Engineer: Which surface of the target does this nanobody cover?

Analyst: It covers a stretch of strand and the neighboring loops on a ketosteroid isomerase homolog from Alphaproteobacteria. The structures here are models, and every effect on binding is a prediction drawn from them.

Engineer: The target sequence is MSDIAELEAAENARCNALMNNDVDGLAAMLADDLAHVHLNGNVDGKDAYLAGVRDRFRFLSVRRDNLQIRVIGDTAVMIGDLIQQTRTLETNTDFDIKAVTTQVWARQNGKWTLNTCHNALPA

The starting nanobody is EVQLVESGGGLVQAGDSLRLSCTASGRSVDYYIIAWFRQAPGKEREFVSVIIPLLGRTDYADSVRGRFSISADSAKNTVYLQMNSLKPEDTAVYYCAVNPTITGGDQSRPDFYDHWGQGTQVTVSS

Backbone model:
């Protein structure tokens, strides 16, 4: 199986874990030193990010379109559209996001894990 | 479907201040892109200001920057446009408008927004 096919499968599994609120499955896909950059510029580490998924949000739909993947040895850069519908648990309010998301994946011992996720508004 | 109601318009003199309100029904304004536009008779709608409360972002047309201020009050589900140092050229019908998706694009264009209020008249006499 190609590295591209593995990375596509990994991102699909990550999106499914979000939509199913599978926090443990999601945690297994993330590097211990994850940096997640939110649309507002705040940066979460792995534990803070997972706490948000567990306690603050539900992900009603998560779709990636137009993924461009570049593999450079044991590192991959993935860029594409994010189309997402999110529910806040505090107010039980739904909201929609369309963003461009850049991800850096790292392969260690044959396994791709997500090291960095950076969200930006499209131009 | 979101409904938007503008209020606070009126007749004032040049140099006066006025505060417009845009109250939304349903979903919290925190999760919208909300803008004010204005339209003078015989003119096209002109961008005034935009707020994205979720992202903590605001922007203004150059003609109003420094005089107008946009803000949101989540408890009242209302967006305000504080208009200071009003000039006769600020005379227009003021509309609030929303895009219910947090996204990019040209926020200064009317076709970026899906829902519009009925408008409130502001008249500034010299």
């Amino acid at each position: 199986m190609s590295d591209i096919a593995e990375l596509e499968a990994a991102e699909n599994a990550r999106c499914n874990a979000l939509m199913n609120n599978d926090v443990d499955g999601l945690a297994a896909m993330l590097a211990d030193d994850l940096a997640h950059v939110h649309l507002n510029g705040n940066v979460d580490g792995k534990d803070a990010y997972l706490a948000g998924v567990r306690d603050r949000f539900r992900f009603l739909s998560v779709r990636r379109d137009n993924l461009q993947i570049r593999v450079i040895g044991d590192t991959a850069v993935m860029i594409g559209d994010l189309i997402q519908q999110t529910r806040t648990l505090e107010t039980n309010t739904d909201f929609d996001i369309k963003a461009v998301t850049t991800q850096v994946w790292a392969r260690q011992n044959g396994k791709w894990t997500l090291n960095t996720c950076h969200n930006a508004l499209p131009a | 479907e979101v409904q938007l109601v503008e209020s606070g318009g009126g007749l004032v003199q040049a140099g006066d201040s006025l505060r417009l309100s845009c109250t939304a029904s349903g979903r919290s304004v925190d999760y919208y892109i909300i803008a004010w536009f204005r339209q003078a008779p015989g003119k096209e709608r002109e961008f005034v200001s935009v707020i994205i409360p979720l992202l903590g972002r605001t922007d203004y047309a150059d003609s109003v920057r420094g005089r107008f201020s946009i803000s949101a009050d989540s408890a009242k589900n209302t967006v305000y446009l504080q208009m200071n140092s009003l000039k006769p050229e600020d005379t227009a019908v003021y509309y609030c408008a929303v895009n219910p998706t947090i996204t990019g694009g040209d926020q200064s264009r009317p076709d970026f927004y899906d829902h519009w209020g009925q408008g409130t008249q502001v008249t500034v006499s010299s």

With each chain numbered sequentially, without an antibody scheme, what does L55I do?

Analyst: Binder Leu55, in CDR2, rests against target Leu39, Asn40 and Leu121. The replacement is predicted to be tolerated, with no real change, so the starting design stays the running best. Isoleucine reaches the same residues, probably because it is equally large and hydrophobic.

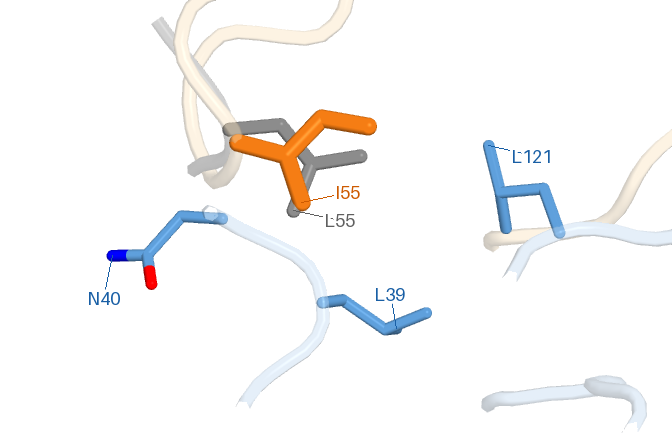
L55I beside target Leu39, Asn40 and Leu121, with the old side chain gray, the new one orange and target residues blue. In every panel, a dashed line is a polar contact in that particular model; some don't hold up in repeat predictions, and the text doesn't count them.

Engineer: What about G105M in CDR3?

Analyst: Binder Gly105 grazes target Pro122 and Ala123. Methionine is predicted to be severely damaging, and the model no longer places the nanobody reliably. The loop may need glycine's small size or backbone freedom.

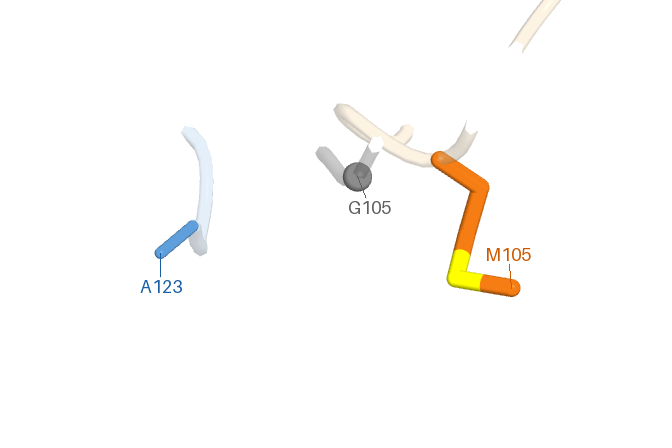
G105M near target Ala123.

Engineer: And T103W?

Analyst: Binder Thr103, in CDR3, hydrogen-bonds to the backbone of target Lys98. This replacement is predicted to be very damaging, leaving no dependable binding arrangement. Tryptophan is far bulkier and lacks threonine's hydroxyl, and either difference could matter.

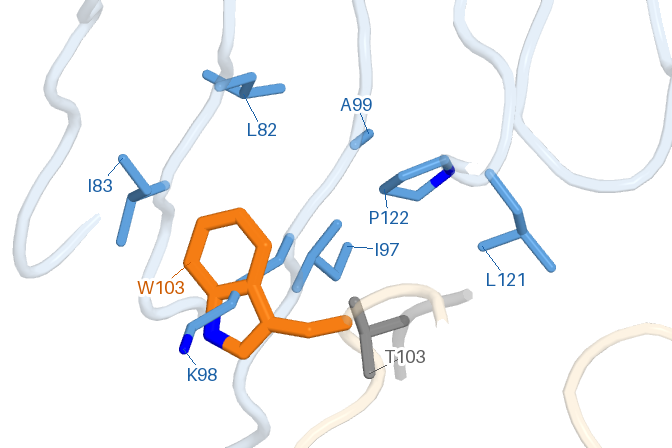
T103W laid onto the earlier design's pose, among target Ile97, Lys98, Leu121 and Pro122.

Engineer: How does G104M fare?

Analyst: Binder Gly104 lightly brushes target Lys98, Leu121 and Pro122. Methionine here is also predicted to be heavily damaging, and the complex becomes uncertain. A long side chain may crowd the loop where it passes the target.

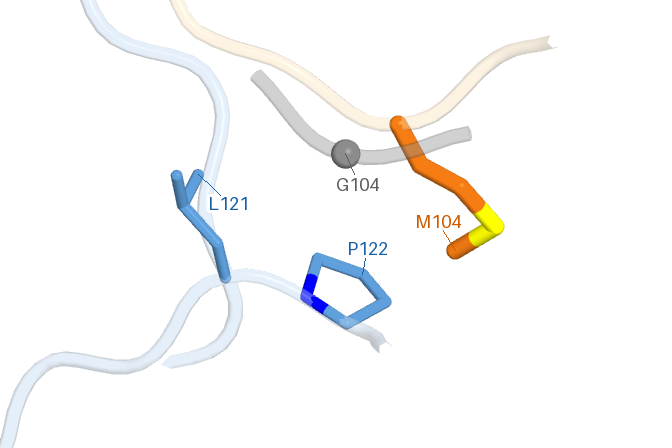
G104M beside target Leu121 and Pro122.

Engineer: What happens with T103I?

Analyst: The starting point is again Thr103 and its bond to the target Lys98 backbone. Isoleucine is predicted to be strongly damaging, with no trustworthy placement. It keeps threonine's branching but cannot form a side-chain hydrogen bond, which suggests that the hydroxyl matters, though extra bulk may contribute.

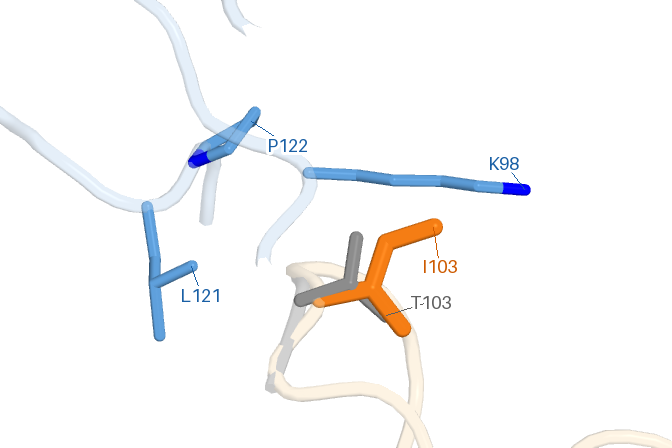
T103I near target Lys98, Leu121 and Pro122.

Engineer: Next is Y32L, in CDR1.

Analyst: Binder Tyr32 has no lasting contact with the target. The replacement is predicted to be advantageous, and this design becomes the running best. Leucine makes no steady contact either. Meanwhile, binder Arg27 loses its hydrogen bond to the target Asp94 backbone, and binder Leu54 comes away from target Phe95. The contacts do not explain the gain.

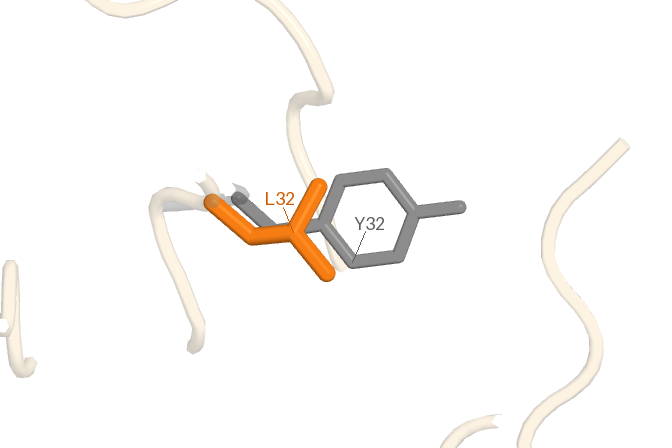
Y32L, with no target residue close enough to be drawn.

Engineer: With Y32L carried forward, what does L55K do?

Analyst: Leu55 still lies against target Leu39, Asn40 and Leu121. Lysine is predicted to be severely damaging, and the nanobody's position becomes unreliable. Burying a charge against leucines is probably costly, whereas isoleucine keeps the patch hydrophobic.

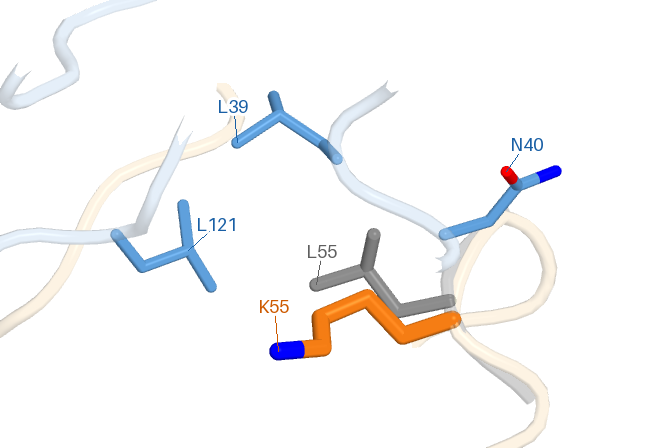
L55K beside target Leu39, Asn40 and Leu121.

Engineer: And T103W on this background?

Analyst: Here Thr103 both bonds to the backbone of target Lys98 and nestles against that residue. Tryptophan is once more predicted to be very damaging, with no credible complex. The position seems to need something small and polar on either background.

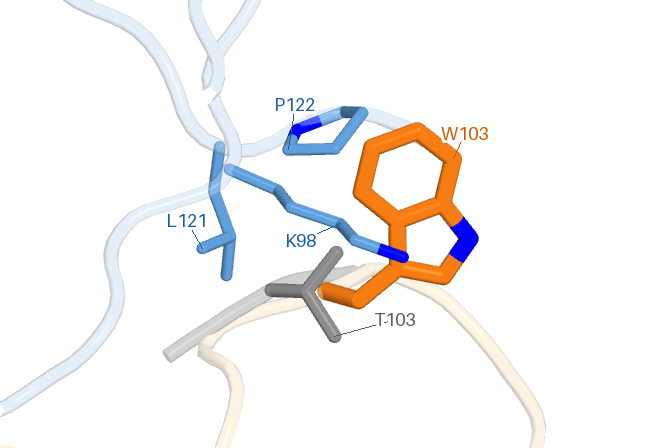
T103W near target Lys98, Leu121 and Pro122.

Engineer: What about Q107Y?

Analyst: Binder Gln107, in CDR3, makes no consistent target contact. Tyrosine is predicted to be advantageous, so it joins Y32L in the running best. It just reaches target Leu121. The ring might cover a little hydrophobic surface, but so light a touch is only a tentative explanation.

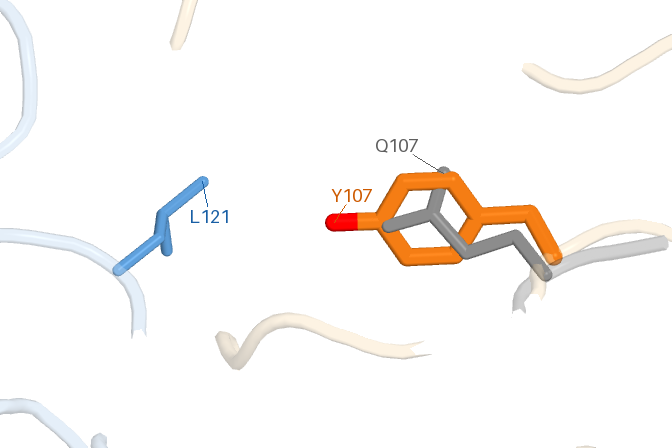
Q107Y near target Leu121.

Engineer: How does I102V compare?

Analyst: Binder Ile102, in CDR3, forms backbone-to-backbone hydrogen bonds with target Asp96 and Lys98, as neighboring strands do. Valine is predicted to be damaging. Those bonds survive, so they do not account for the decline. The shorter side chain may fill the nearby space less well.

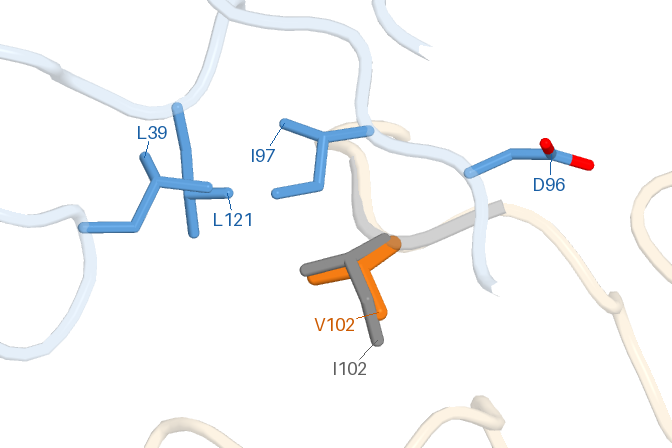
I102V among target Leu39, Asp96, Ile97 and Leu121.

Engineer: And L55P?

Analyst: Leu55 spans target Leu39, Asn40 and Leu121. Proline is predicted to be damaging, though not drastically. It retains Leu121 but loses Leu39 and Asn40. Being nonpolar is apparently not enough, and the side chain also needs the reach of leucine or isoleucine.

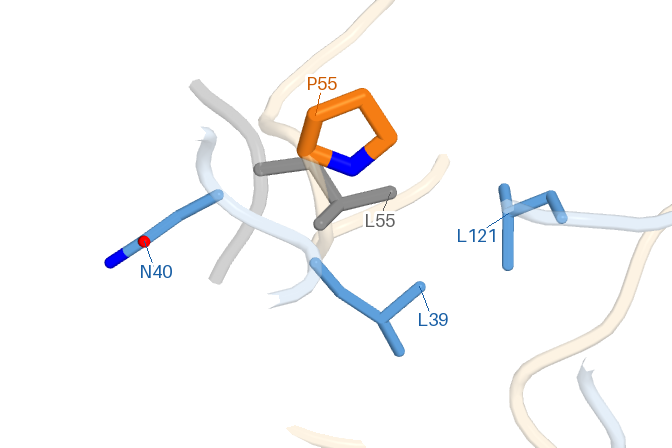
L55P beside target Leu39, Asn40 and Leu121.

Engineer: What does Y31A do?

Analyst: In the running best, binder Tyr31 of CDR1 leans on target Thr88 and Phe95. Alanine is predicted to be highly advantageous and is carried forward with Y32L+Q107Y. It keeps Phe95 and gives up Thr88. Binder Leu54 regains its contact with Phe95, while binder Arg27 loses a salt bridge it has to target Asp96 in the previous running best. Removing the large ring plausibly lets CDR1 and CDR2 settle together around Phe95.

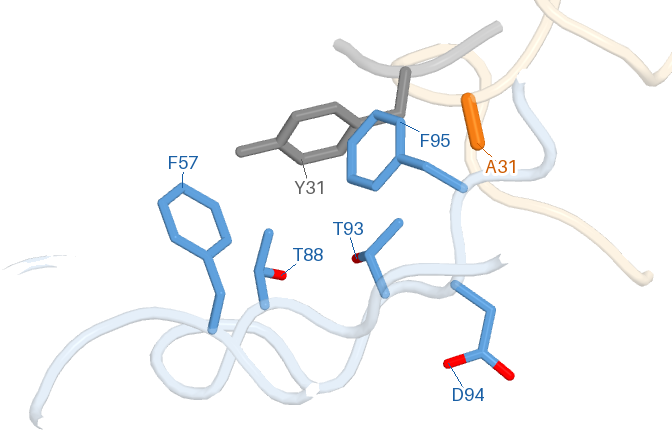
Y31A with target Phe57, Thr88, Thr93, Asp94 and Phe95.

Engineer: What does I102V do with Ala31 in place?

Analyst: Ile102 still pairs with the backbone of target Asp96 and Lys98. Again the replacement is predicted to be damaging, and again the pairing persists. The repeat suggests that isoleucine's extra carbon contributes something beyond the hydrogen bonds.

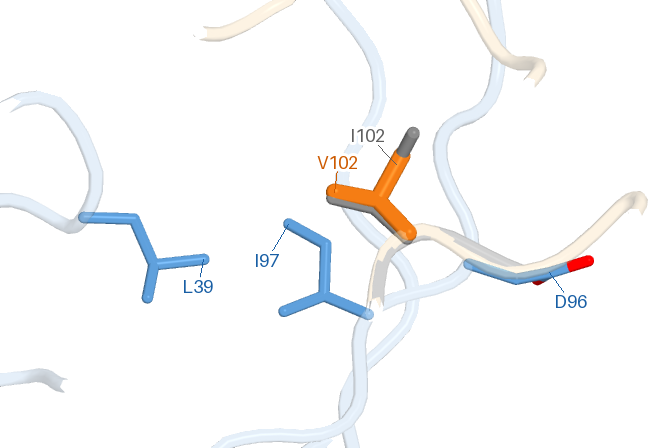
I102V near target Leu39, Asp96 and Ile97.

Engineer: What about T101Y?

Analyst: Binder Thr101, in CDR3, sits against target Asp96, Ile97 and Lys98. Tyrosine is predicted to be damaging. It keeps Asp96 and Lys98 but loses Ile97, so a compact, branched residue probably fits along this strand better than a long aromatic one.

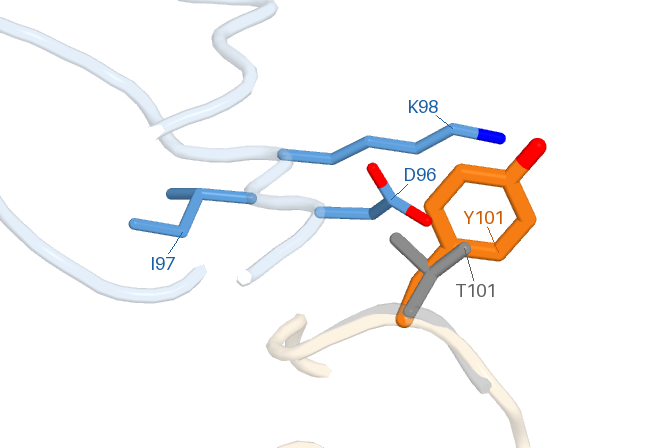
T101Y beside target Asp96, Ile97 and Lys98.

Engineer: And S28F?

Analyst: Binder Ser28, in CDR1, only skims target Thr93. The replacement is predicted to be damaging, even though phenylalanine presses more fully against Thr93. That polar residue may offer too little to repay a hydrophobic group at the edge of the interface.

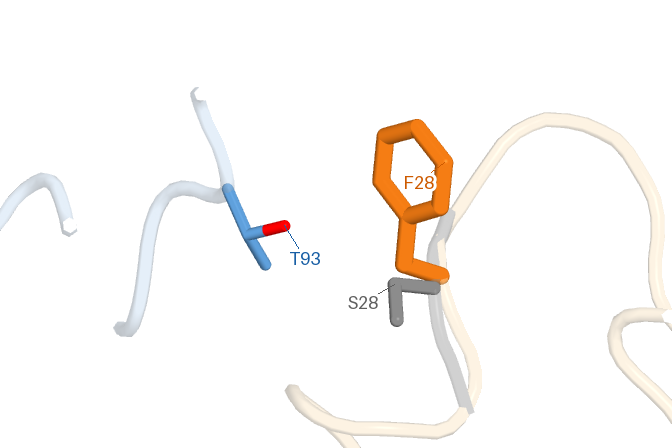
S28F beside target Thr93.

Engineer: How does G105E fare?

Analyst: Gly105 is in faint contact with target Pro122 and Ala123. Glutamate is predicted to be damaging. It brushes only Pro122, and the design falls behind even though binder Arg27 recovers its salt bridge to target Asp96. Since both methionine and glutamate do harm, the likelier problem is having a long side chain here, whatever its charge.

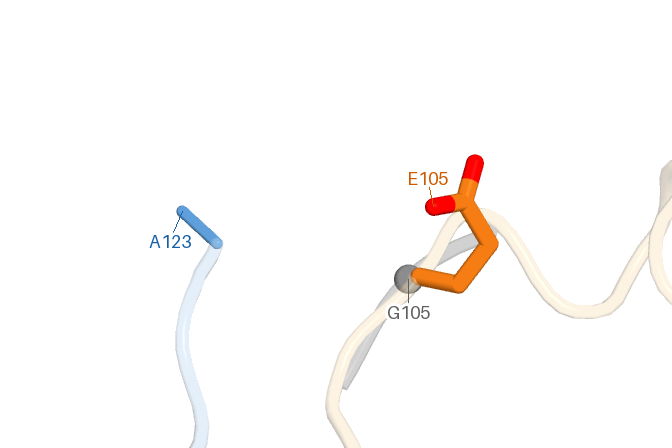
G105E near target Ala123.

Engineer: What happens with S28I?

Analyst: Ser28 has just its light touch on target Thr93. Isoleucine is predicted to be damaging, and its contact is no firmer, so the contacts give no clear cause. Together with phenylalanine, it suggests that this position prefers a small or polar residue.

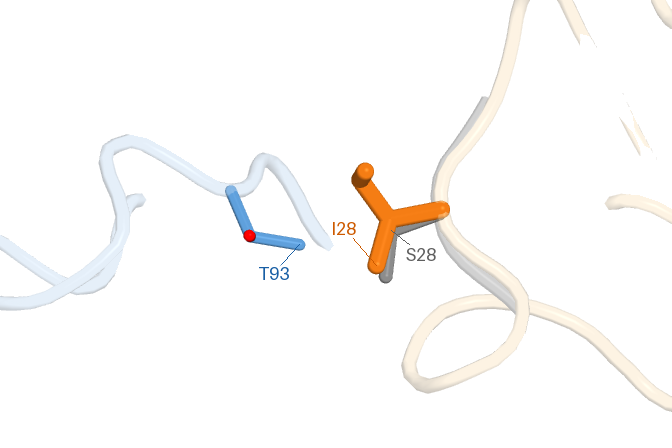
S28I beside target Thr93.

Engineer: Which design comes out best overall?

Analyst: The one carrying Y31A+Y32L+Q107Y. It is predicted to bind far better than the start, and its interface is modeled with confidence.

Its sequence is EVQLVESGGGLVQAGDSLRLSCTASGRSVDALIIAWFRQAPGKEREFVSVIIPLLGRTDYADSVRGRFSISADSAKNTVYLQMNSLKPEDTAVYYCAVNPTITGGDYSRPDFYDHWGQGTQVTVSS

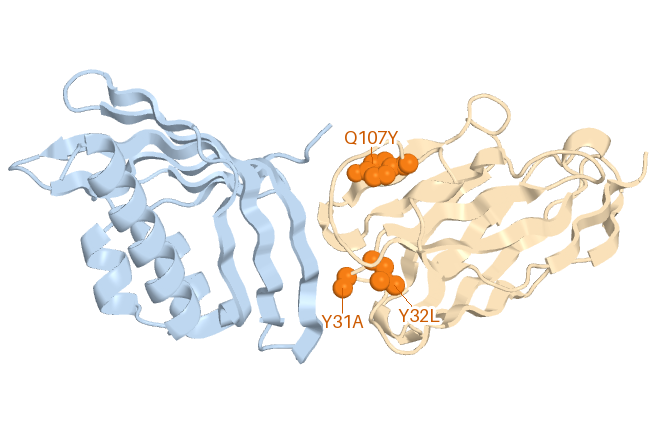
The whole final complex, with the target pale blue, the binder pale orange and the side chains that differ from the start as orange spheres.

Engineer: What does this target want from a binder?

Analyst: The predictions favor a CDR3 that runs along target Asp96 to Lys98. On the binder, that means compact Thr101, Ile102 for backbone pairing with a side chain fuller than valine, and Thr103 for its hydrogen bond to the Lys98 backbone, followed by glycines at 104 and 105.

They also favor leucine or isoleucine at binder position 55, against target Leu39, Asn40 and Leu121, and a small Ala31 that shares target Phe95 with binder Leu54. Binder Leu32 and Tyr107 are predicted to help for less clear reasons, while the polar contacts of Arg27 appear dispensable.

On the binder, the predictions argue against lysine or proline at 55, bulky residues at 101 and 103, long side chains at 104 and 105, and large hydrophobic groups at 28.